# Remodelling a nanobody against a Streptomyces NTF2 family protein

The target was a nuclear transport factor 2 (NTF2) family protein from an unclassified Streptomyces.

Target sequence: MTPTSEPAREAEPLHIAKKYVSCYNDQNYDELTAILHPRSFRFSHHNRGVYAESAAEFVELLRRMGAEVFPDRRFTAIRSAHVFDDVVLLDTRWSGRPIVTVPGRFEAGTELVMYIKSLIVVDDGVISEIRDHN

Starting nanobody, numbered sequentially along the chain: QVQLVESGGGLVQAGGSLRLSCAASGSIFRITDMGWYRQAPGKQRDFLAVITPGGSTIYADSVKGRFTISRDNAKNTAYLQMNSLKVEDTAVYYCAAIFRLFGGAIYWGQGTQVTVSS

Predicted complex (target, then binder):
């Protein structure tokens, strides 16, 4: 692709949030770790609580999910993005086809589609918190 | 990291009962679904039961009425009470911690053998 114009510079928090999505999709865990706060990162779900209290715990959960449950999982679209100071609100489409059945949640071989809203907090150029709603 | 340790397996006569326990290490037990699966030699791993943090349960038809899943969130432990055991229940039983992360991530225990003799 030949560049035809210089793109407008996006806000740093939005750039970092998009990097999270791309690292997640590529299962690039080294690059993902590099954009997570090394000391204070946490990942939670609004109504379910804290799932990870460190970058290492979060990356391990994602690795297990990709290896053992949803090998092809990815964010298939960013439906909207809003930036307010150091906070990014993403609304995404997510999909994956599981290789194991958990009744009431998903069935092996049947595609699961979810719409996930993420609050992403950026601190000193890295992500310090991700809070998911779905 | 979450680790799951099953206990309570062993040899039991048909018609008997066993109670399996699954002790979870780690601070996130309270937000995971806990499940039990089993695998007999040469067969795929079969779902048995799952319980949410709030106590809602789903059972496989093959064990409904005979098996009861429960959890003690204060002790980070899940249980499978198995009654009216049959020779066909012979398998390795696995505990699962299921995270509601984008659809799910699963931590498995190492398994405990249950052998039902006639």
């Amino acid at each position: 692709m030949t560049p035809t114009s210089e793109p407008a510079r996006e806000a740093e928090p939005l750039h970092i949030a998009k990097k999270y999505v791309s690292c997640y999709n590529d299962q690039n865990y080294d690059e993902l770790t590099a954009i997570l706060h090394p000391r204070s990162f946490r990942f939670s779900h609004h109504n379910r609580g804290v799932y990870a209290e460190s970058a290492a715990e979060f990356v391990e959960l994602l690795r297990r999910m990709g290896a053992e449950v949803f090998p092809d999982r990815r964010f298939t679209a960013i439906r909207s993005a809003h930036v307010f100071d150091d906070v990014v609100l993403l609304d995404t489409r997510w999909s994956g086809r599981p290789i194991v059945t958990v009744p009431g949640r998903f069935e092996a071989g049947t595609e699961l589609v979810m719409y996930i809203k993420s609050l992403i907090v950026v601190d000193d150029g890295v992500i310090s918190e991700i809070r998911d709603h779905n | 990291q979450v680790q799951l340790v099953e206990s309570g397996g062993g040899l039991v006569q048909a018609g008997g009962s066993l109670r399996l326990s699954c002790a979870a290490s780690g601070s996130i037990f309270r937000i995971t679904d806990m499940g039990w699966y089993r695998q007999a030699p040469g067969k795929q791993r079969d779902f048995l039961a799952v319980i949410t943090p709030g106590g809602s349960t789903i059972y496989a038809d093959s064990v409904k009425g005979r098996f009861t899943i429960s959890r003690d969130n204060a002790k980070n432990t899940a249980y499978l009470q198995m009654n009216s055991l049959k020779v066909e229940d012979t398998a390795v039983y696995y505990c699962a911690a299921i995270f509601r992360l984008f659809g799910g991530a699963i931590y498995w225990g190492q398994g405990t053998q249950v052998t039902v003799s006639s």

Nothing was measured at the bench; all structures and effects on binding are a model's predictions.

## 1. Ile31Pro + Gly103Trp

The binder's Ile31, in CDR1, rested against target Tyr51, while Gly103, in CDR3, only grazed a hydrophobic patch including Trp94 and Met114. In simulations, this mutant was predicted to bind far less favorably than the starting design, which remained the template.

Trp103 reached target Trp94, Met114 and Ile116, but Pro31 hardly met the target and the pose shifted. Binder Arg100 lost its backbone hydrogen bond to target Arg48, and binder Leu101 left Phe43 and Tyr51. Either replacement could have caused the disruption.

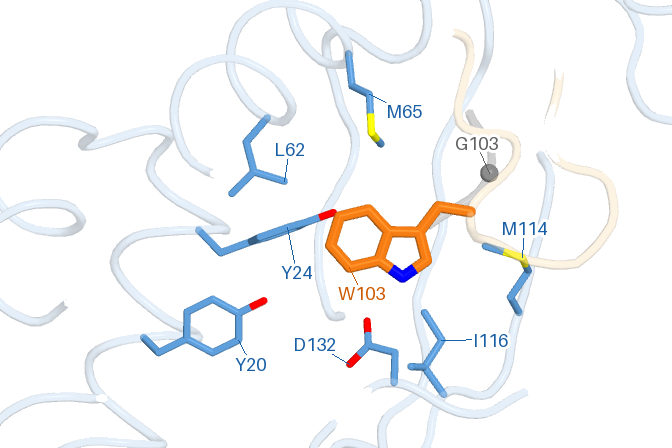
Gly103Trp near target Met114 and Ile116, with the old side chain in gray, the new one in orange and target residues in blue. Here and below, any dashes link polar atoms that lie close in one sampled model; the text counts only contacts that most of the models share.

## 2. Ile28Phe

Binder Ile28, in CDR1, had no lasting contact with the target. The Ile28Phe form was predicted to grip more tightly and became the template.

Phe28 made no lasting contact either, so the contacts do not explain the gain. An indirect effect on loop shape is possible.

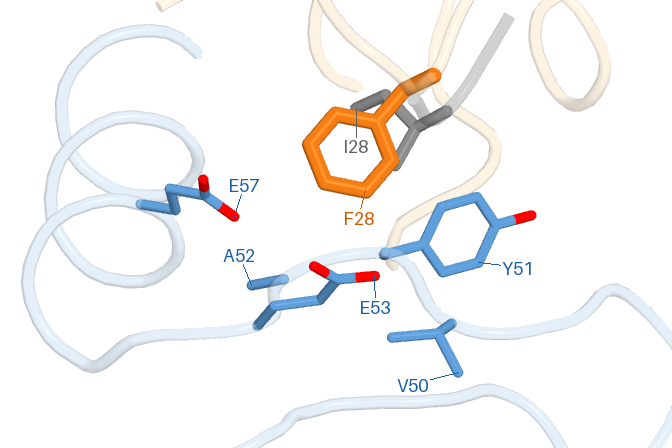
Ile28Phe with target Val50, Tyr51 and Glu53.

## 3. Leu101Phe

In CDR3, binder Leu101 lay against Phe43 on a target strand and Leu61 on a helix. For this mutant, predicted binding deteriorated, and the template was kept.

Phe101 retained both partners and added Tyr51 and Leu62, while binder Phe102 now touched target Asp132. The larger ring may have nudged its nonpolar neighbor toward that carboxylate, a poor match.

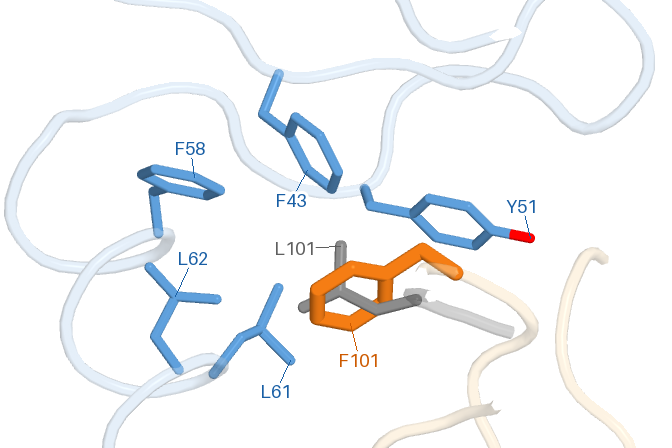
Leu101Phe among target Phe43, Tyr51, Leu61 and Leu62.

## 4. Ile31Val + Ile58Leu + Leu101Ile + Ile106Thr

Binder Ile31 touched target Tyr51, and Ile58, in CDR2, touched Pro103. In CDR3, Leu101 met target Phe43 and Leu61, and Ile106 met Val69. The model placed this mutant far below the template, and it was dropped.

No reliable pose emerged. The replacements were fairly conservative, but reshaping several hydrophobic contacts at once may have been too much. None can be blamed individually.

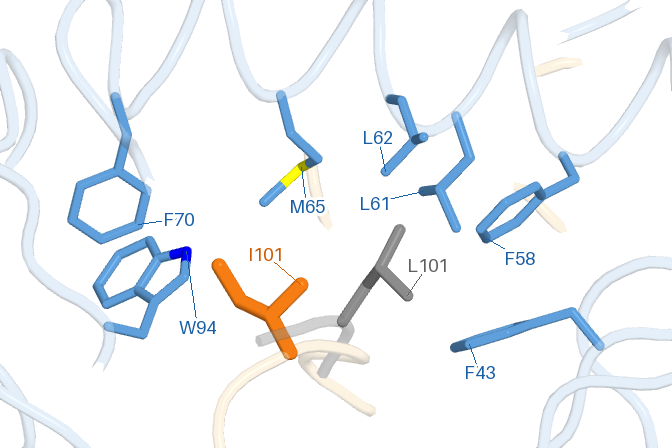
Leu101Ile with target Phe43, Leu61 and Leu62.

## 5. Phe28Ile + Phe102Lys

Binder Phe28 had no stable partner, whereas Phe102 filled a pocket lined by target Tyr24, Phe43, Leu62, Met65, Phe75, Trp94 and Ile116. The mutant was predicted to bind less favorably than the template and was set aside.

Neither new residue held a contact. Vacating the pocket was probably costly, but the mutant also undid the earlier gain at position 28.

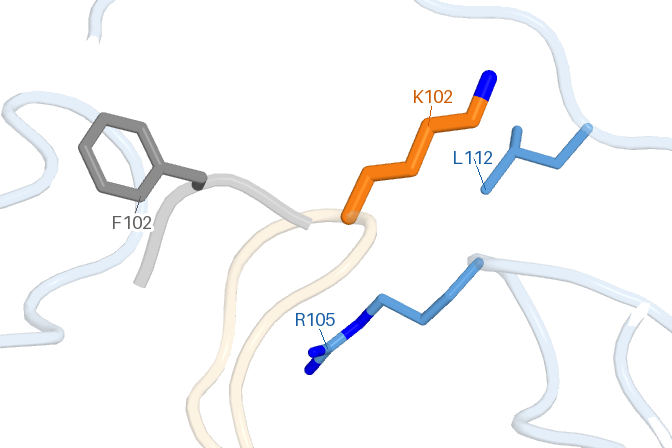
Phe102Lys with target Arg105 and Leu112, the old binder laid onto the new pose.

## 6. Arg100His + Leu101Tyr

Binder Arg100, in CDR3, hydrogen-bonded through its backbone to target Arg48 and Tyr51, and lay against Arg48 and Arg105 despite their shared positive charge. Leu101 touched target Phe43 and Leu61. This form was computed to hold the target less tightly, so the template stood.

His100 kept the backbone bonds and added a hydrogen bond to Arg105. Tyr101 bonded to target Tyr20 and packed more widely, but binder Phe102 lost Leu62. Crowding between the neighboring rings may have outweighed the additions.

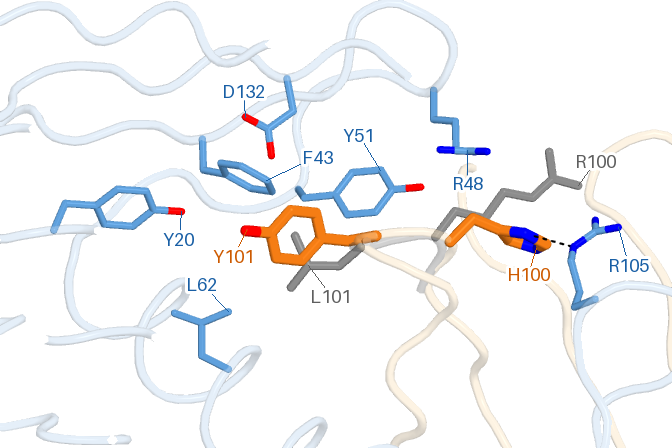
Arg100His + Leu101Tyr with target Tyr20, Phe43, Arg48 and Arg105.

## 7. Leu101Arg

This replacement put a charge where binder Leu101 met target Phe43 and Leu61. Predicted binding deteriorated sharply, and the template kept its leucine.

The model could not settle on a pose. Burying arginine among nonpolar side chains would probably strip away its water with little compensation.

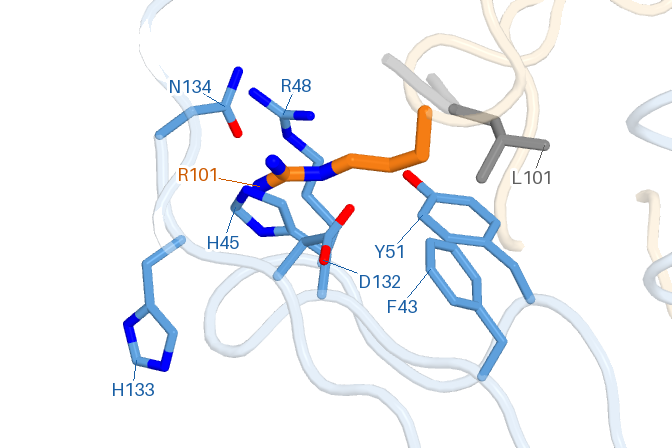
Leu101Arg near target Phe43, His45 and Arg48, the mutant laid onto the template's pose.

## 8. Ala105Val

Binder Ala105, in CDR3, sat against Leu61 and Met65 on a target helix. The mutant's computed standing was below the template's, and it was not retained.

Val105 kept both contacts and added Arg64, which does not explain the decline. Its branched side chain may have suited this version of the loop less well.

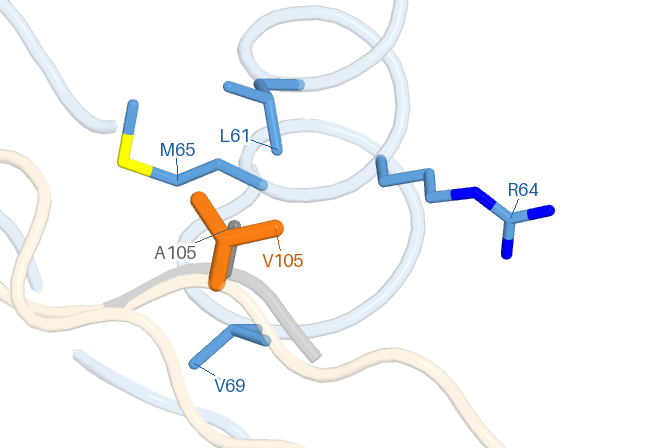
Ala105Val beside target Leu61, Arg64 and Met65.

## 9. Phe28Ala + Arg100Asp

Binder Phe28 had no regular target contact, and Arg100 lay close to target Arg48 and Arg105. In simulations, the mutant's predicted binding was much less favorable, leaving the template unchanged.

Asp100 formed salt bridges with both arginines and kept the backbone bond to Tyr51, but the one to Arg48 disappeared. Ala28 remained without a partner. Opposite charges evidently were not enough, although losing Phe28 could account for some or all of the damage.

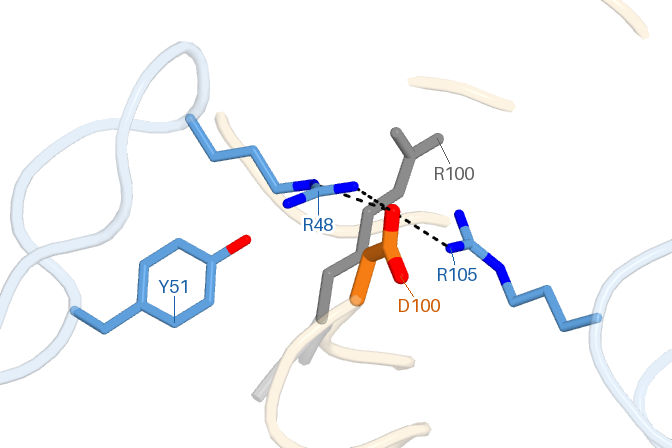
Arg100Asp with target Arg48, Tyr51 and Arg105.

## 10. Gly104Tyr

Binder Gly104, in CDR3, just brushed target Met65, Val69, Phe70 and Phe106. The tyrosine form had a far weaker predicted grip and was discarded.

Tyr104 settled against target Arg105, Phe106 and Leu112. Glycine permits backbone angles that other residues resist, so the loop may have paid for this packing with strain.

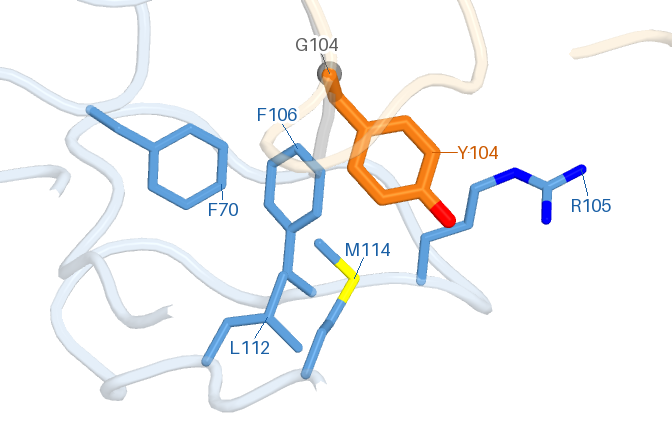
Gly104Tyr with target Arg105, Phe106 and Leu112.

## 11. Gly104Arg

The same binder glycine, lightly touching target Met65 and its neighbors, became arginine. Modelled binding deteriorated, and the template stayed in place.

The binder adopted a different pose, with Arg104 making backbone hydrogen bonds to target Arg48 and Arg105. Together with the tyrosine result, this suggested that the original arrangement needed glycine's small size or flexibility.

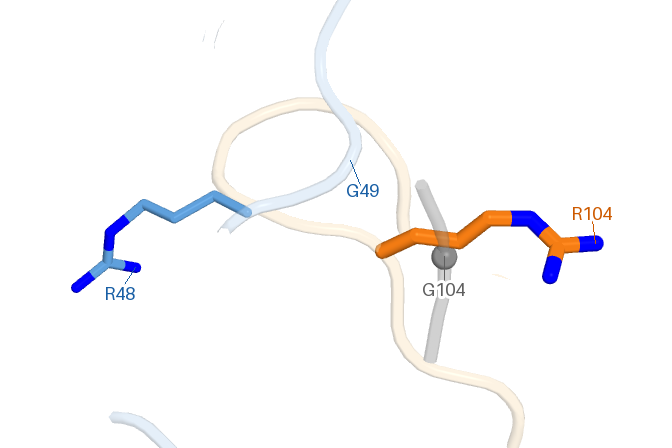
Gly104Arg with target Arg48 and Gly49, the old binder laid onto the new pose.

## 12. Phe99Asp + Leu101Tyr + Phe102Leu + Gly103Ala

In CDR3, binder Phe99 touched target Tyr51 and Leu61, Leu101 touched Phe43 and Leu61, Phe102 occupied the aromatic pocket, and Gly103 skimmed the patch around Met114. The prediction put this mutant about level with the template, which was retained.

The pose shifted. Asp99 formed a salt bridge with target Arg48, Tyr101 moved to His45, Asn47 and Arg48, Leu102 met Phe43, Tyr51 and Met65, and Ala103 met Phe70 and Met114. Binder Ile106 gained a backbone bond to Arg64. These gains apparently offset the losses, which included binder Asp33's salt bridge to target Arg105, Ile31's packing on Tyr51 and Arg100's backbone bond to Arg48.

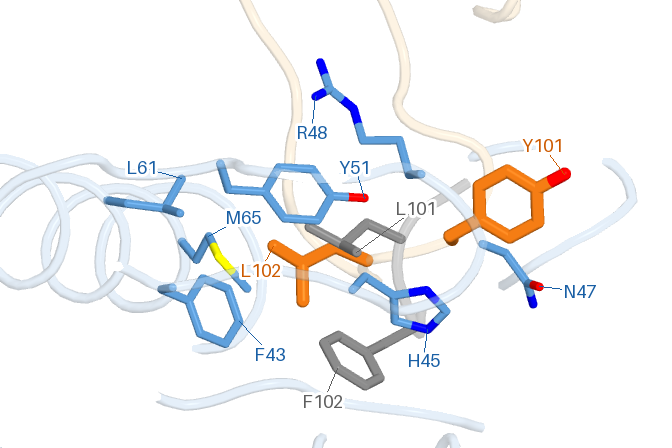
Leu101Tyr + Phe102Leu with target Phe43, His45, Arg48 and Tyr51, the old binder laid onto the new pose.

## 13. Phe102Val + Gly103Trp

Binder Phe102 reached target Tyr24, Phe75 and Trp94 in the pocket, while Gly103 made only glancing contacts nearby. The mutant was computed to bind far less favorably than the template and went no further.

There was no dependable pose. Valine was probably too short for the pocket, and tryptophan may have been too bulky for the loop, but their effects could not be separated.

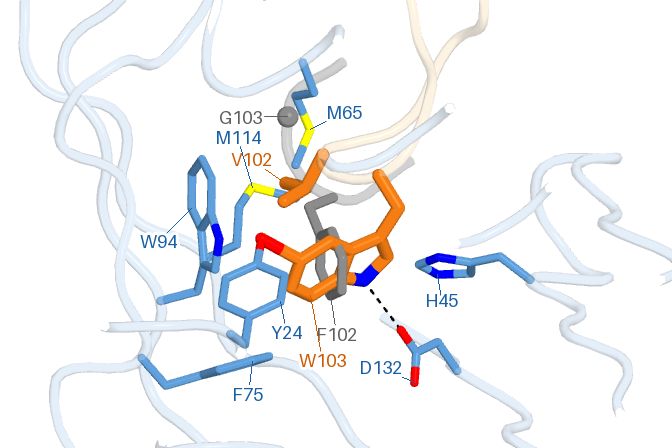
Phe102Val + Gly103Trp with target Tyr24, Trp94 and Met114.

## 14. Asp33Val

Binder Asp33, in CDR1, formed a salt bridge with Arg105 on a target loop. The valine form was predicted to grip much less tightly, so aspartate stayed.

The model found no convincing pose. Valine cannot pair with arginine, and this lone replacement pointed to the salt bridge as an anchor for the template's pose.

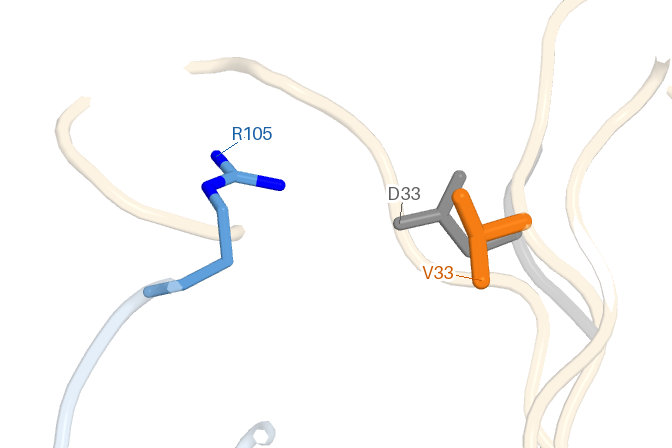
Asp33Val with target Arg105.

## 15. Phe102Trp

This replacement enlarged binder Phe102 in the pocket bordered by target Tyr24, Met65, Phe75 and Trp94. Binding was expected to deteriorate, and the template was unchanged.

Trp102 kept the old partners, added Phe58 and hydrogen-bonded to target Asp132. The contacts alone do not explain the loss, though the double ring may have fitted too snugly.

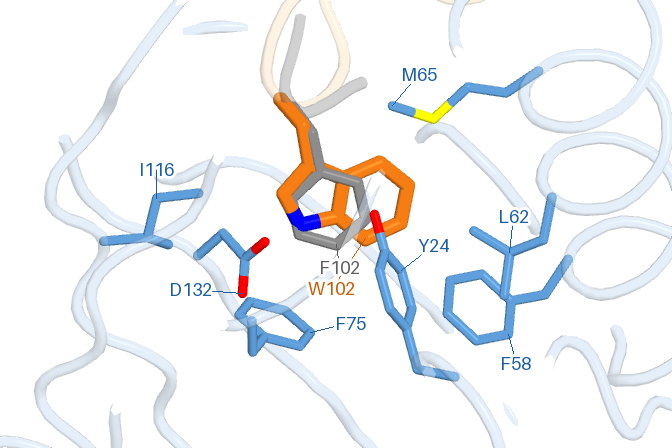
Phe102Trp with target Tyr24, Phe58, Phe75 and Asp132.

## 16. Leu101Phe + Phe102Arg

Binder Leu101 leaned on target Phe43 and Leu61, and Phe102 sat in the neighboring pocket. The model placed this mutant above the template, and both replacements were carried forward.

Phe101 spread onto target Tyr51, Leu62 and Met65. Arg102 packed against the pocket's aromatic walls, hydrogen-bonded to Tyr20 and formed a salt bridge with Asp132. Since Leu101Phe alone had fared worse, arginine made the difference in this pairing, probably by satisfying the pocket's polar groups. Lysine had not stayed there, so positive charge alone seemed insufficient.

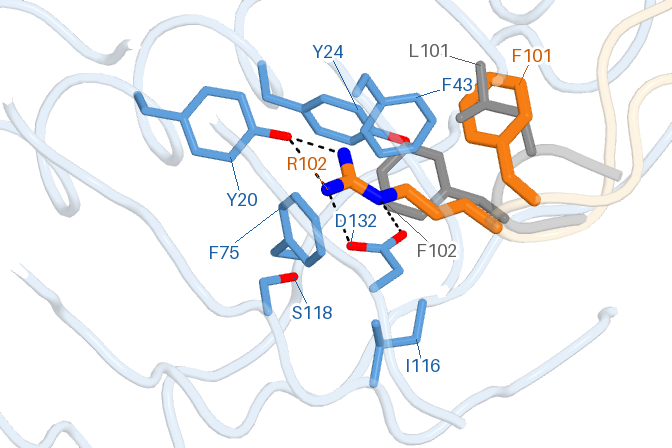
Leu101Phe + Phe102Arg with target Tyr20, Tyr24, Phe43 and Asp132.

## 17. Ile31Arg + Phe99Ile + Arg102His + Ala105Val

Binder Ile31 and Phe99 both touched target Tyr51, with Phe99 also reaching Leu61. Arg102 paired with target Asp132, and Ala105 lay on Leu61 and Met65. In simulations, this mutant was predicted to bind more favorably, and it became the template.

Arg31 hydrogen-bonded to the backbone of target Arg48 and Val50, Ile99 kept only Tyr51, His102 hydrogen-bonded to Tyr24 and Asp132, and Val105 added Arg64. Binder Phe101 also gained target Phe58, and binder Ile106 gained Val100. The new hydrogen bonds may have helped, but no replacement earned individual credit, and Ala105Val alone had been unfavorable in an earlier template.

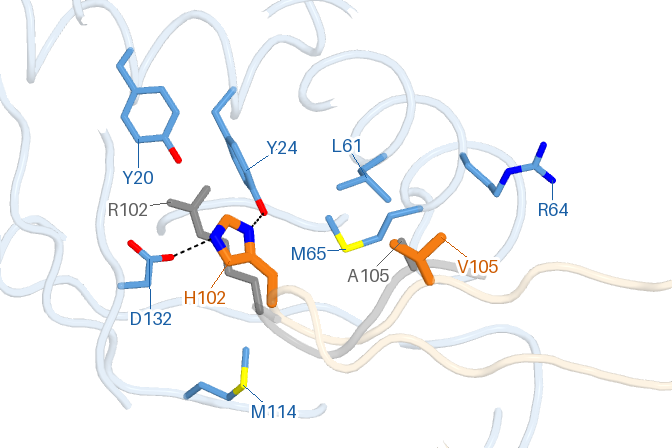
Arg102His + Ala105Val with target Tyr24, Arg64, Met65 and Asp132.

## The resulting design

The best design was mutant 17, carrying Ile28Phe + Ile31Arg + Phe99Ile + Leu101Phe + Phe102His + Ala105Val. It was predicted to bind far better than the starting nanobody, with a confidently modelled interface.

Final sequence: QVQLVESGGGLVQAGGSLRLSCAASGSFFRRTDMGWYRQAPGKQRDFLAVITPGGSTIYADSVKGRFTISRDNAKNTAYLQMNSLKVEDTAVYYCAAIIRFHGGVIYWGQGTQVTVSS

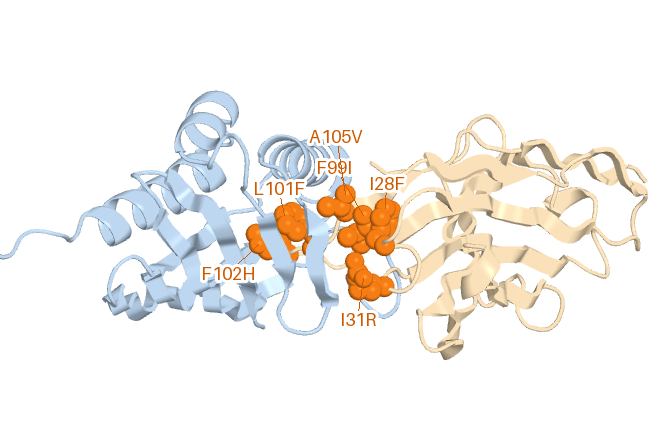
The whole final complex, with the target in pale blue, the binder in pale orange and side chains that differ from the start as orange spheres.

## What this target wants from a binder

The predictions favored an interface centered on CDR3. Binder position 101 suited a hydrophobic side chain against target Phe43 and Leu61. Phenylalanine succeeded there when position 102 held arginine or histidine, whose flat, polar groups could both pack against aromatic walls and bond to target Asp132.

Around that core, the favored design kept binder Asp33 paired with target Arg105, and Arg100's backbone bonded to Arg48 and Tyr51. It also had Arg31 reaching the target's backbone, nonpolar residues at 99, 105 and 106, and Phe28, whose benefit remained unexplained. Binder Tyr37, Phe47, Ile58 and Ile98 held the target loop from Thr101 to Pro103, though none was tested alone.

The predictions argued against removing Asp33, placing arginine at 101, tryptophan at 102 or a large residue at 104. Both mutants containing Trp103 also fared poorly. Extra contacts often accompanied weaker predicted binding, so the model appeared to favor neighboring side chains that fitted together and left the loop's pose intact.